Engineer: An arginine on the target meets two leucines and an aspartate from the binder's first helix. It belongs to a UBN2 domain-containing protein from Nicotiana, and the binder is an 80-residue minibinder.

The target, possibly one domain of the protein: MPSSRSRRACRVREEQPSLGLRDREISYAFAKDKPPGLHKPTKPTTTSTADEKVKYEKWMEANKLSLMIMKRSISDHIKGAIKDNGNAKDFLSAIGQKFLESDKVEIDSLIDSLSTIKYDLVGSVRDHIMKLVNIATKLNNLGVIITDDFLVHQSLRSLPEQFNHLKTTYNAQKD

The starting binder: DDDDLEELDEVLELAEAGEDLEEAARRFARVVRRIDRALRRMMRRALRYLLYYLLEDDDDGDEELVEAVRELLENYEADE

Co-folded model of the target and the binder:
């Protein structure tokens, strides 16, 4: 069925930070000038000014954030086919040669993982929750929408049985 | 925010002790949702940057990728 998609307002607003204070600077750099990969500053030396050191650090952080964002934006199938040399511009160029498409095998694998991964008490619960949320993000990118309500339920189901009281208490609340 | 990650540890400690379970359940759900929403915001920003680059590149060969990126962006904007 042909898509009825239309161009939407693509204006990027300056947002409150979600990754700390540097997110705003990175957004500004991308909106005004060439991608950070095109203008990698010279690596600072002991004779470099403080301004030159700050410029290099800003570029390095913008480049790292851009790579992280792009990798989360494409499916693992496409990402695996693209060489990551650490430069965001080169990664974006490689994406232009690979088009996103649905991958039912990858979707099935991600759904299986989301349903079956359990917290094993060996690692931190923080890392466990992040793993589940990352799987959901990959599913969203493949067109399978996972709501945060679903994530709460699945996160509780993924805990060992000694936390079953937490799950049953959550289910009993009217929120 | 690192406070969210520390809150998960506190919530599980309360749950193991069997104390304040109703509050612990609410805090657990809140932190999971907060983490998910933060990642969704990052994904929206990434997709907007990709779209911006593709449109500025002015390369007609990117039209299919532009449409794919617009479609993905709708997943994060329409349901937010």
């Amino acid at each position: 069925m042909p898509s009825s998609r239309s161009r939407r307002a693509c204006r990027v607003r300056e947002e409150q930070p979600s990754l700390g204070l540097r997110d705003r600077e990175i957004s500004y750099a991308f909106a005004k000038d060439k991608p950070p990969g095109l203008h990698k500053p010279t690596k600072p030396t002991t004779t470099s000014t403080a301004d030159e050191k700050v410029k290099y650090e800003k570029w390095m952080e913008a480049n790292k954030l851009s790579l992280m964002i792009m990798k989360r934006s494409i499916s693992d199938h496409i990402k695996g086919a693209i060489k990551d040399n650490g430069n965001a511009k080169d990664f974006l160029s490689a994406i232009g040669q690979k088009f996103l498409e649905s991958d039912k095998v990858e979707i099935d694998s991600l759904i299986d993982s989301l349903s079956t991964i359990k917290y094993d008490l060996v690692g931190s619960v923080r890392d466990h929750i992040m793993k589940l949320v990352n799987i959901a993000t990959k599913l969203n990118n493949l067109g399978v929408i996972i709501t945060d309500d679903f994530l709460v339920h699945q996160s509780l189901r993924s805990l060992p049985e000694q936390f079953n009281h937490l799950k049953t208490t959550y289910n009993a609340q009217k929120d | 925010d690192d406070d969210d990650l520390e809150e998960l540890d506190e919530v599980l400690e309360l749950a193991e002790a069997g104390e304040d379970l109703e509050e612990a359940a609410r805090r657990f759900a809140r932190v999971v949702r907060r983490i998910d929403r933060a990642l969704r915001r990052m994904m929206r920003r990434a997709l907007r940057y990709l779209l911006y680059y593709l449109l500025e590149d002015d390369d007609d060969g990117d039209e299919e990728l532009v449409e794919a990126v617009r479609e993905l962006l709708e997943n994060y904007e329409a349901d937010e």

How do they fit together?

Analyst: All structures and binding effects here are computed predictions, with no laboratory measurement behind them. That arginine is the target's R126. The binder's long second helix lays F28 and V32 against a hydrophobic patch around target I129, and its third helix reaches target N141. Each mutant is built on and compared with the best design so far, called the reference.

Engineer: What does A to F at position 46 do?

Analyst: It is predicted to be harmless, without a gain, so it is not kept. Binder A46 touches target I69, whereas the ring reaches M70, L92 and I95. The binder shifts and its L50 loses target M70, which may offset the new contacts.

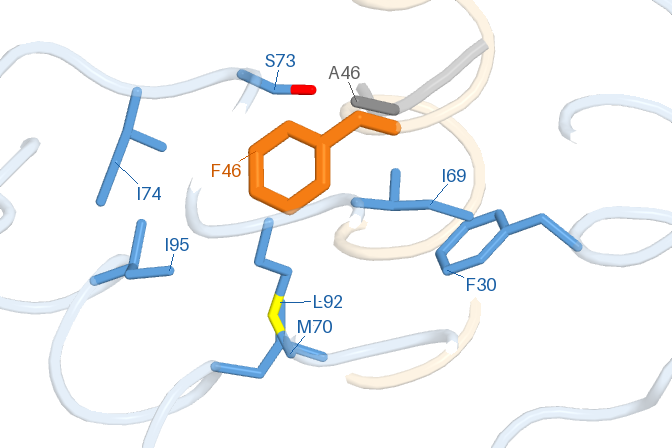
A to F at position 46 near target I69, M70 and L92, with the old side chain gray, the new one orange and target residues blue. Each close-up shows one of several predicted models, with close polar atoms joined by dashes; the text follows the consensus of the predictions, so the two can differ.

Engineer: And E to R at position 22?

Analyst: This mutant is expected to be a far weaker binder. Binder E22, in helix 2, rests against target T169 and makes a backbone hydrogen bond with Q173. The mutant cannot be placed reliably, so blaming the charge reversal is a guess.

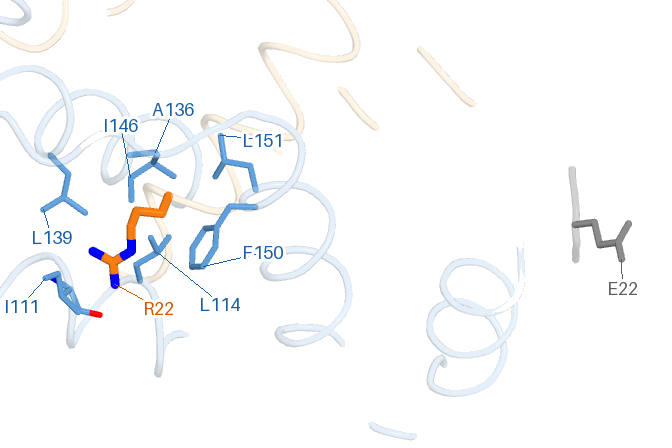
E to R at position 22, laid onto the earlier pose, with target I111, L114 and F150.

Engineer: What about D to S at position 1?

Analyst: The calculation is indifferent. The loop aspartate has no steady partner. Serine gains a backbone hydrogen bond with target R126, but binder D9 loses its salt bridge there, perhaps an even trade.

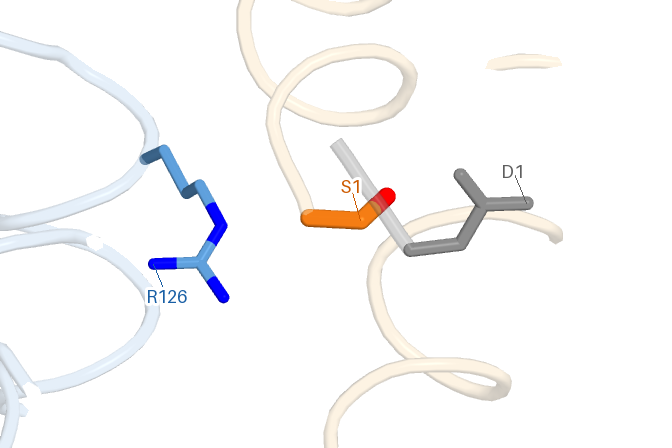
D to S at position 1 near target R126, with the old binder laid onto the new pose.

Engineer: How does N to Y at position 75 fare?

Analyst: It is predicted to weaken binding. Binder N75, in helix 3, hydrogen-bonds to the backbone of target N140 and touches I145. A bulky ring probably cannot reproduce that bond, though the mutant's placement is uncertain.

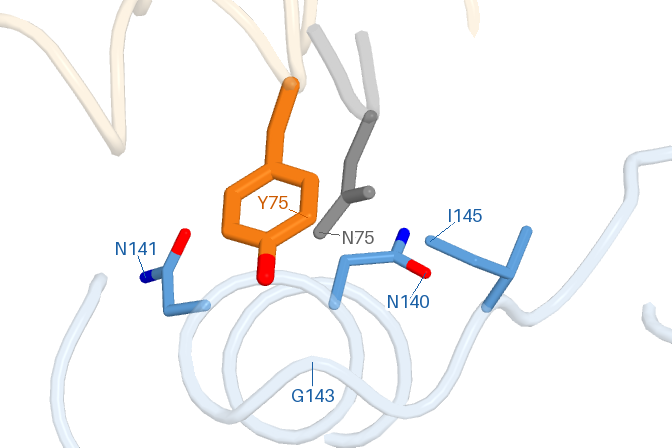
N to Y at position 75 near target N140 and I145.

Engineer: And A to L at position 29?

Analyst: The calculation strongly disfavors it. Binder A29 nestles against target V152 and Y170. No dependable pose emerges with leucine, plausibly because the space is too tight.

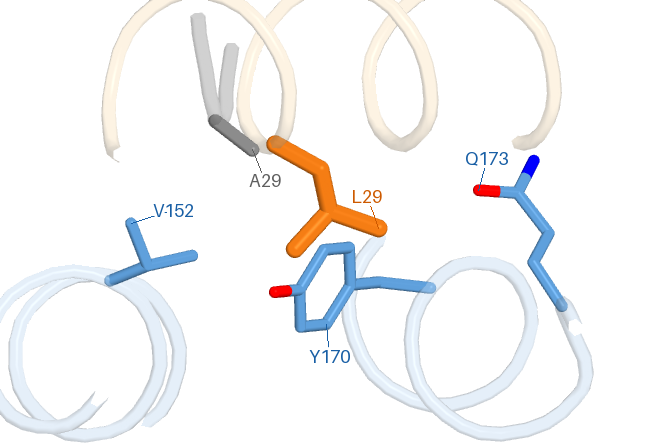
A to L at position 29, laid onto the earlier pose, near target V152 and Y170.

Engineer: What about A to V at position 15?

Analyst: That mutant is inferior by the score. Either side chain on helix 1 meets target F163 and L166, and binder L21 even gains target H165, so the contacts do not explain the loss.

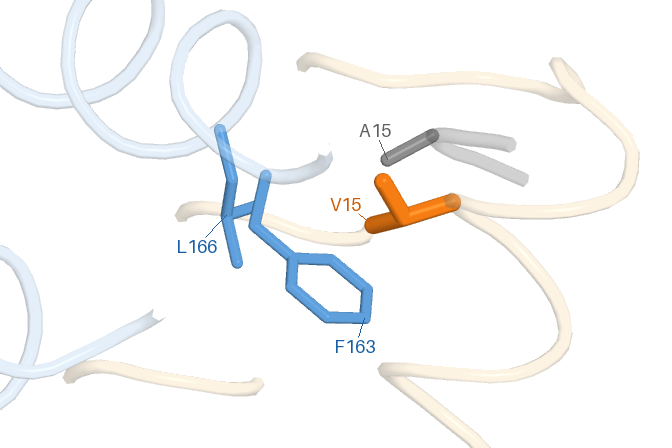
A to V at position 15 beside target F163 and L166.

Engineer: Suppose L to D at position 5 comes with M to R at position 42?

Analyst: The pair is predicted to strengthen binding and becomes the reference. Binder D5 keeps leucine's contact with target R126, now with a complementary charge, and adds a hydrogen bond to S124. Binder M42 grazes target I69, while its replacement has no steady partner. The pose shifts, bringing binder L8 to target V125 and binder V11 to target L166, although binder D9 and R37 lose salt bridges. The aspartate looks the likelier contributor, but neither swap is isolated.

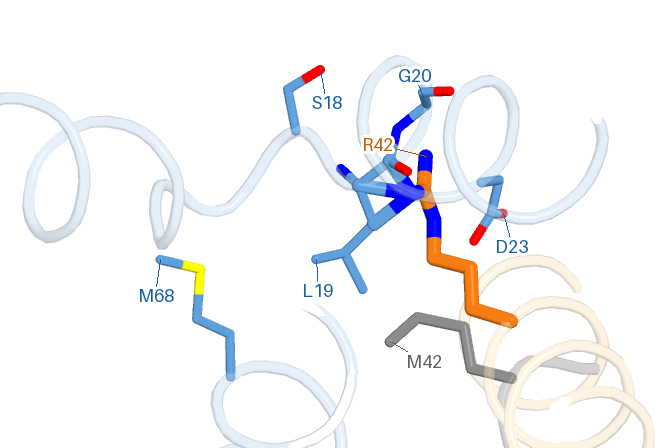
M to R at position 42 near target L19 and D23.

Engineer: What happens with D to A at position 36?

Analyst: It is predicted to be helpful and is carried forward. Binder D36 touches target L151 but sits close to the like-charged D148. Alanine only brushes this area, and probably relieves the repulsion. In the adjusted pose, binder R40 forms a salt bridge with target D148.

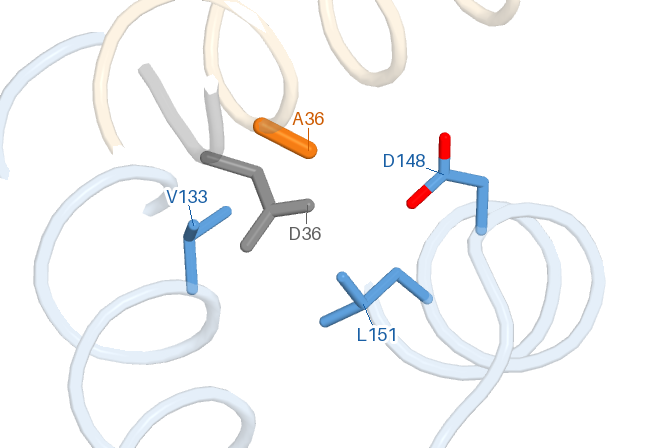
D to A at position 36 near target V133, D148 and L151.

Engineer: And L to Q at position 39 with Y to M at position 49?

Analyst: This mutant is superior by the score and takes over as the reference. Binder L39 lies against target V133, N134 and T137; glutamine keeps V133 and uses its amide to hydrogen-bond with N134. Binder Y49 touches target F30, and the flexible methionine reaches I26 as well. Either swap, or both, could account for the gain.

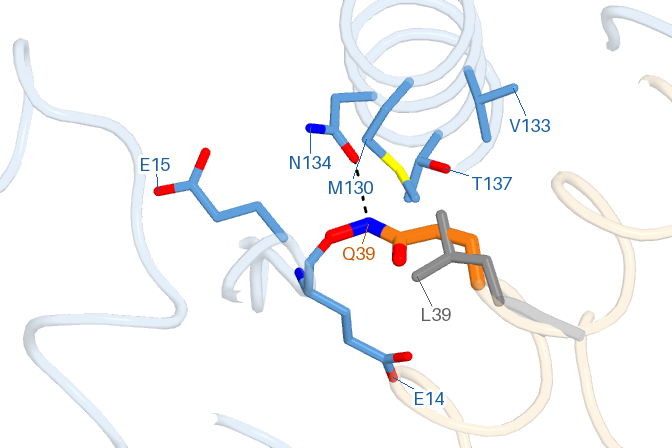
L to Q at position 39 near target V133, N134 and T137.

Engineer: What does E to V at position 22 do?

Analyst: It is predicted to be very harmful. Glutamate contacts target T169 and Q173, and valine leaves no trustworthy pose for comparison. Since arginine also fares badly, something particular to glutamate, perhaps its charge or shape, seems to matter.

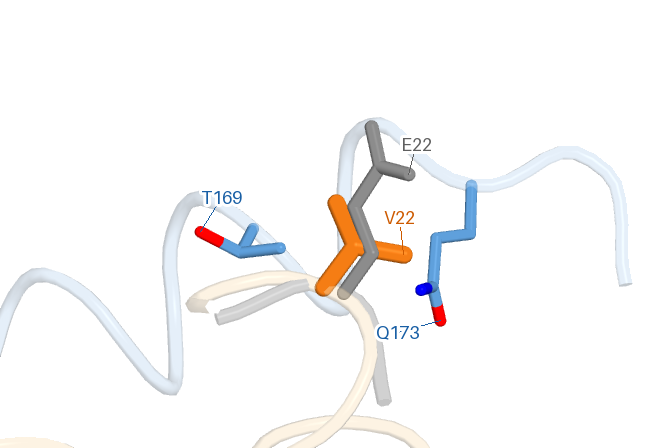
E to V at position 22, laid onto the earlier pose, near target T169 and Q173.

Engineer: How about A to F at position 46 with M to R at position 49?

Analyst: Predicted binding is about the same, so the reference stands. Binder A46 has no steady contact by now, and the ring finds target I95 and F99 in a shifted pose. Arginine keeps target F30 but lacks methionine's contact with I26. A gain and a loss may cancel.

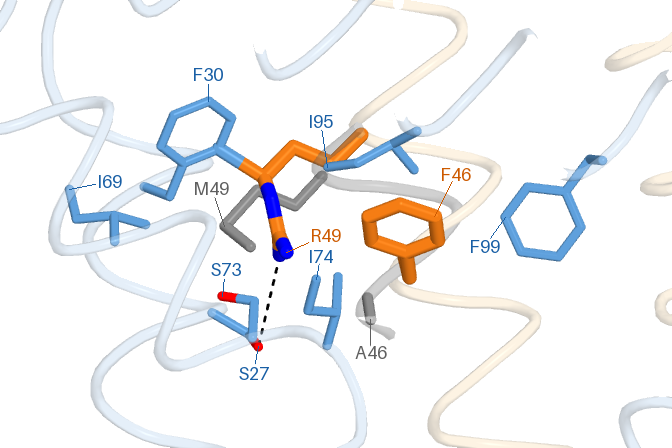
M to R at position 49 and A to F at position 46 near target F30, I95 and F99.

Engineer: And Q to L at position 39 with L to E at position 72?

Analyst: The result is expected to be a much weaker binder. Leucine at 39 touches target V133 and T137 but gives up the hydrogen bond to N134. Binder L72 sits against target N141, which glutamate hardly reaches. Earlier references tolerate leucine at 39, which casts suspicion on the glutamate without proving it responsible.

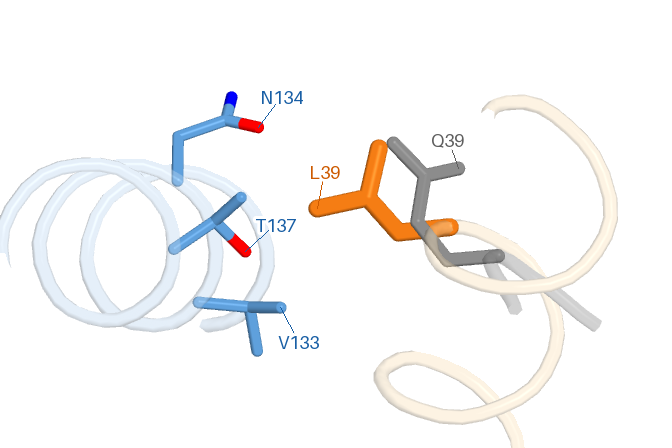
Q to L at position 39 near target V133, N134 and T137, with the old binder laid onto the new pose.

Engineer: What about L to M at position 21?

Analyst: It is neither favored nor disfavored by the calculation. Methionine retains leucine's contacts with target H165 and T169 and adds L166. Either hydrophobic side chain seems to serve, and leucine stays.

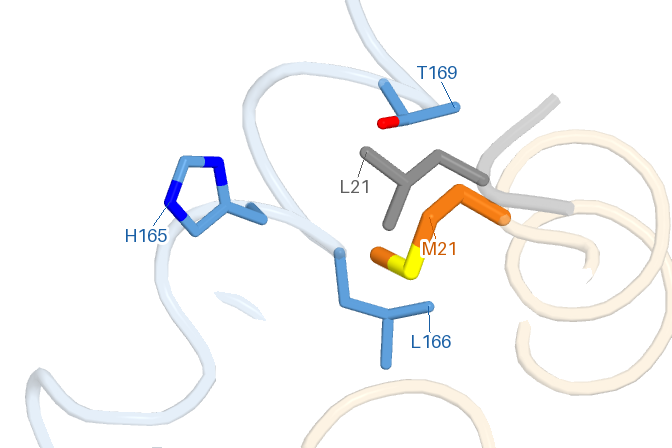
L to M at position 21 near target H165, L166 and T169.

Engineer: What does A to F at position 46 do alone on this reference?

Analyst: It is again predicted to be harmless, with no benefit to keep. The ring meets target L92 where alanine has no steady partner. Every mutant carrying it shifts the pose, suggesting that it is accommodated without finding a specific pocket.

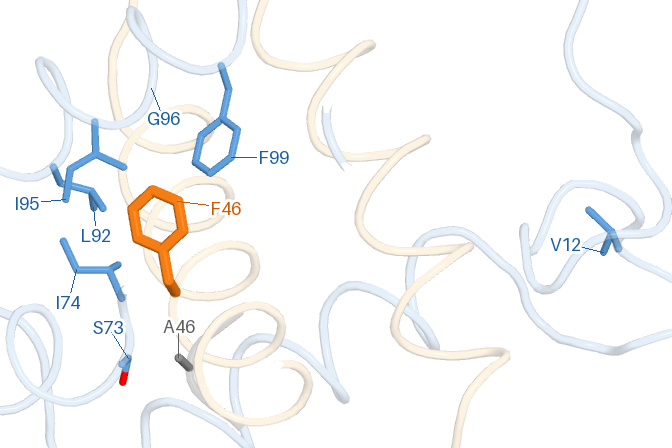
A to F at position 46 near target L92, I95 and F99.

Engineer: And D to S at position 1 on this reference?

Analyst: Expected binding is essentially unchanged. The pose moves, but both side chains only skim target R126, so this terminus probably contributes little.

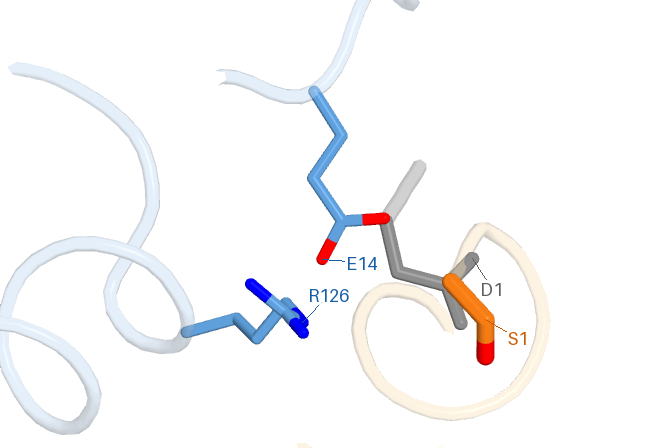
D to S at position 1 near target E14 and R126.

Engineer: How about L to A at position 54 with D to S at position 62?

Analyst: The mutant is level with the reference by the score and is not adopted. It loses both binder L54's contact with target L92 and binder D62's salt bridge to target K89, so those interactions appear dispensable.

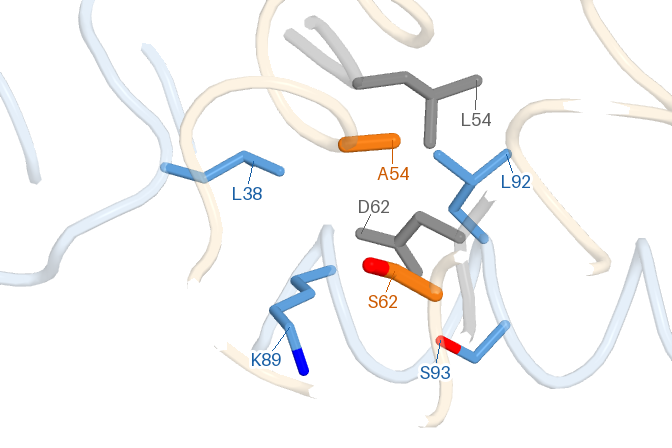
L to A at position 54 and D to S at position 62 near target K89 and L92.

Engineer: Which design is best overall?

Analyst: The one carrying L to D at position 5, M to R at position 42, D to A at position 36, L to Q at position 39 and Y to M at position 49. It is expected to be a far stronger binder than the start, and its interface is modelled with confidence.

Its sequence: DDDDDEELDEVLELAEAGEDLEEAARRFARVVRRIARAQRRRMRRALRMLLYYLLEDDDDGDEELVEAVRELLENYEADE

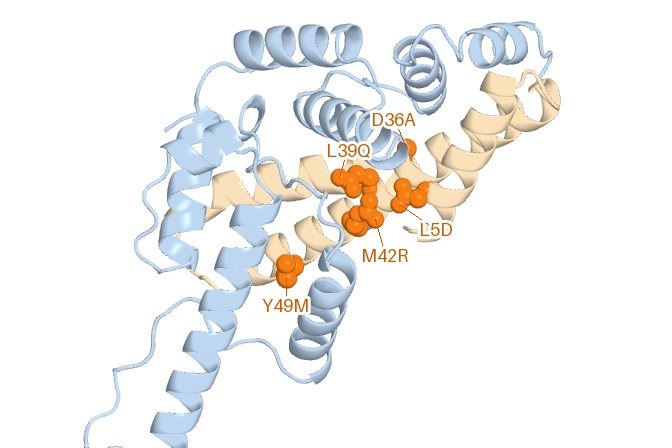
The whole final complex, with the target pale blue, the binder pale orange and side chains that differ from the start as orange spheres.

Engineer: What does this target want from a binder?

Analyst: The predictions favor a hydrophobic core, with binder L8, L12, F28 and V32 covering the surface around target V125, I129, V152 and F163, though no swap probes those positions. Beside it, they favor glutamate at binder position 22 and alanine at 15 and 29. Near target D148 they prefer a small, neutral residue at 36, with binder R33 and R40 pairing with the target's acids.

Aspartate at 5, glutamine at 39 and methionine at 49 suit target S124, N134 and I26 respectively, but their support, like that for arginine at 42, comes from paired swaps. On the binder's third helix, the predictions favor keeping N75 and probably L72.

They argue against enlarging the binder's alanines at 15 and 29, replacing its E22, putting tyrosine at 75 or facing target D148 with an acid. Extra contacts alone, as at binder positions 21 and 46, bring no predicted gain in binding.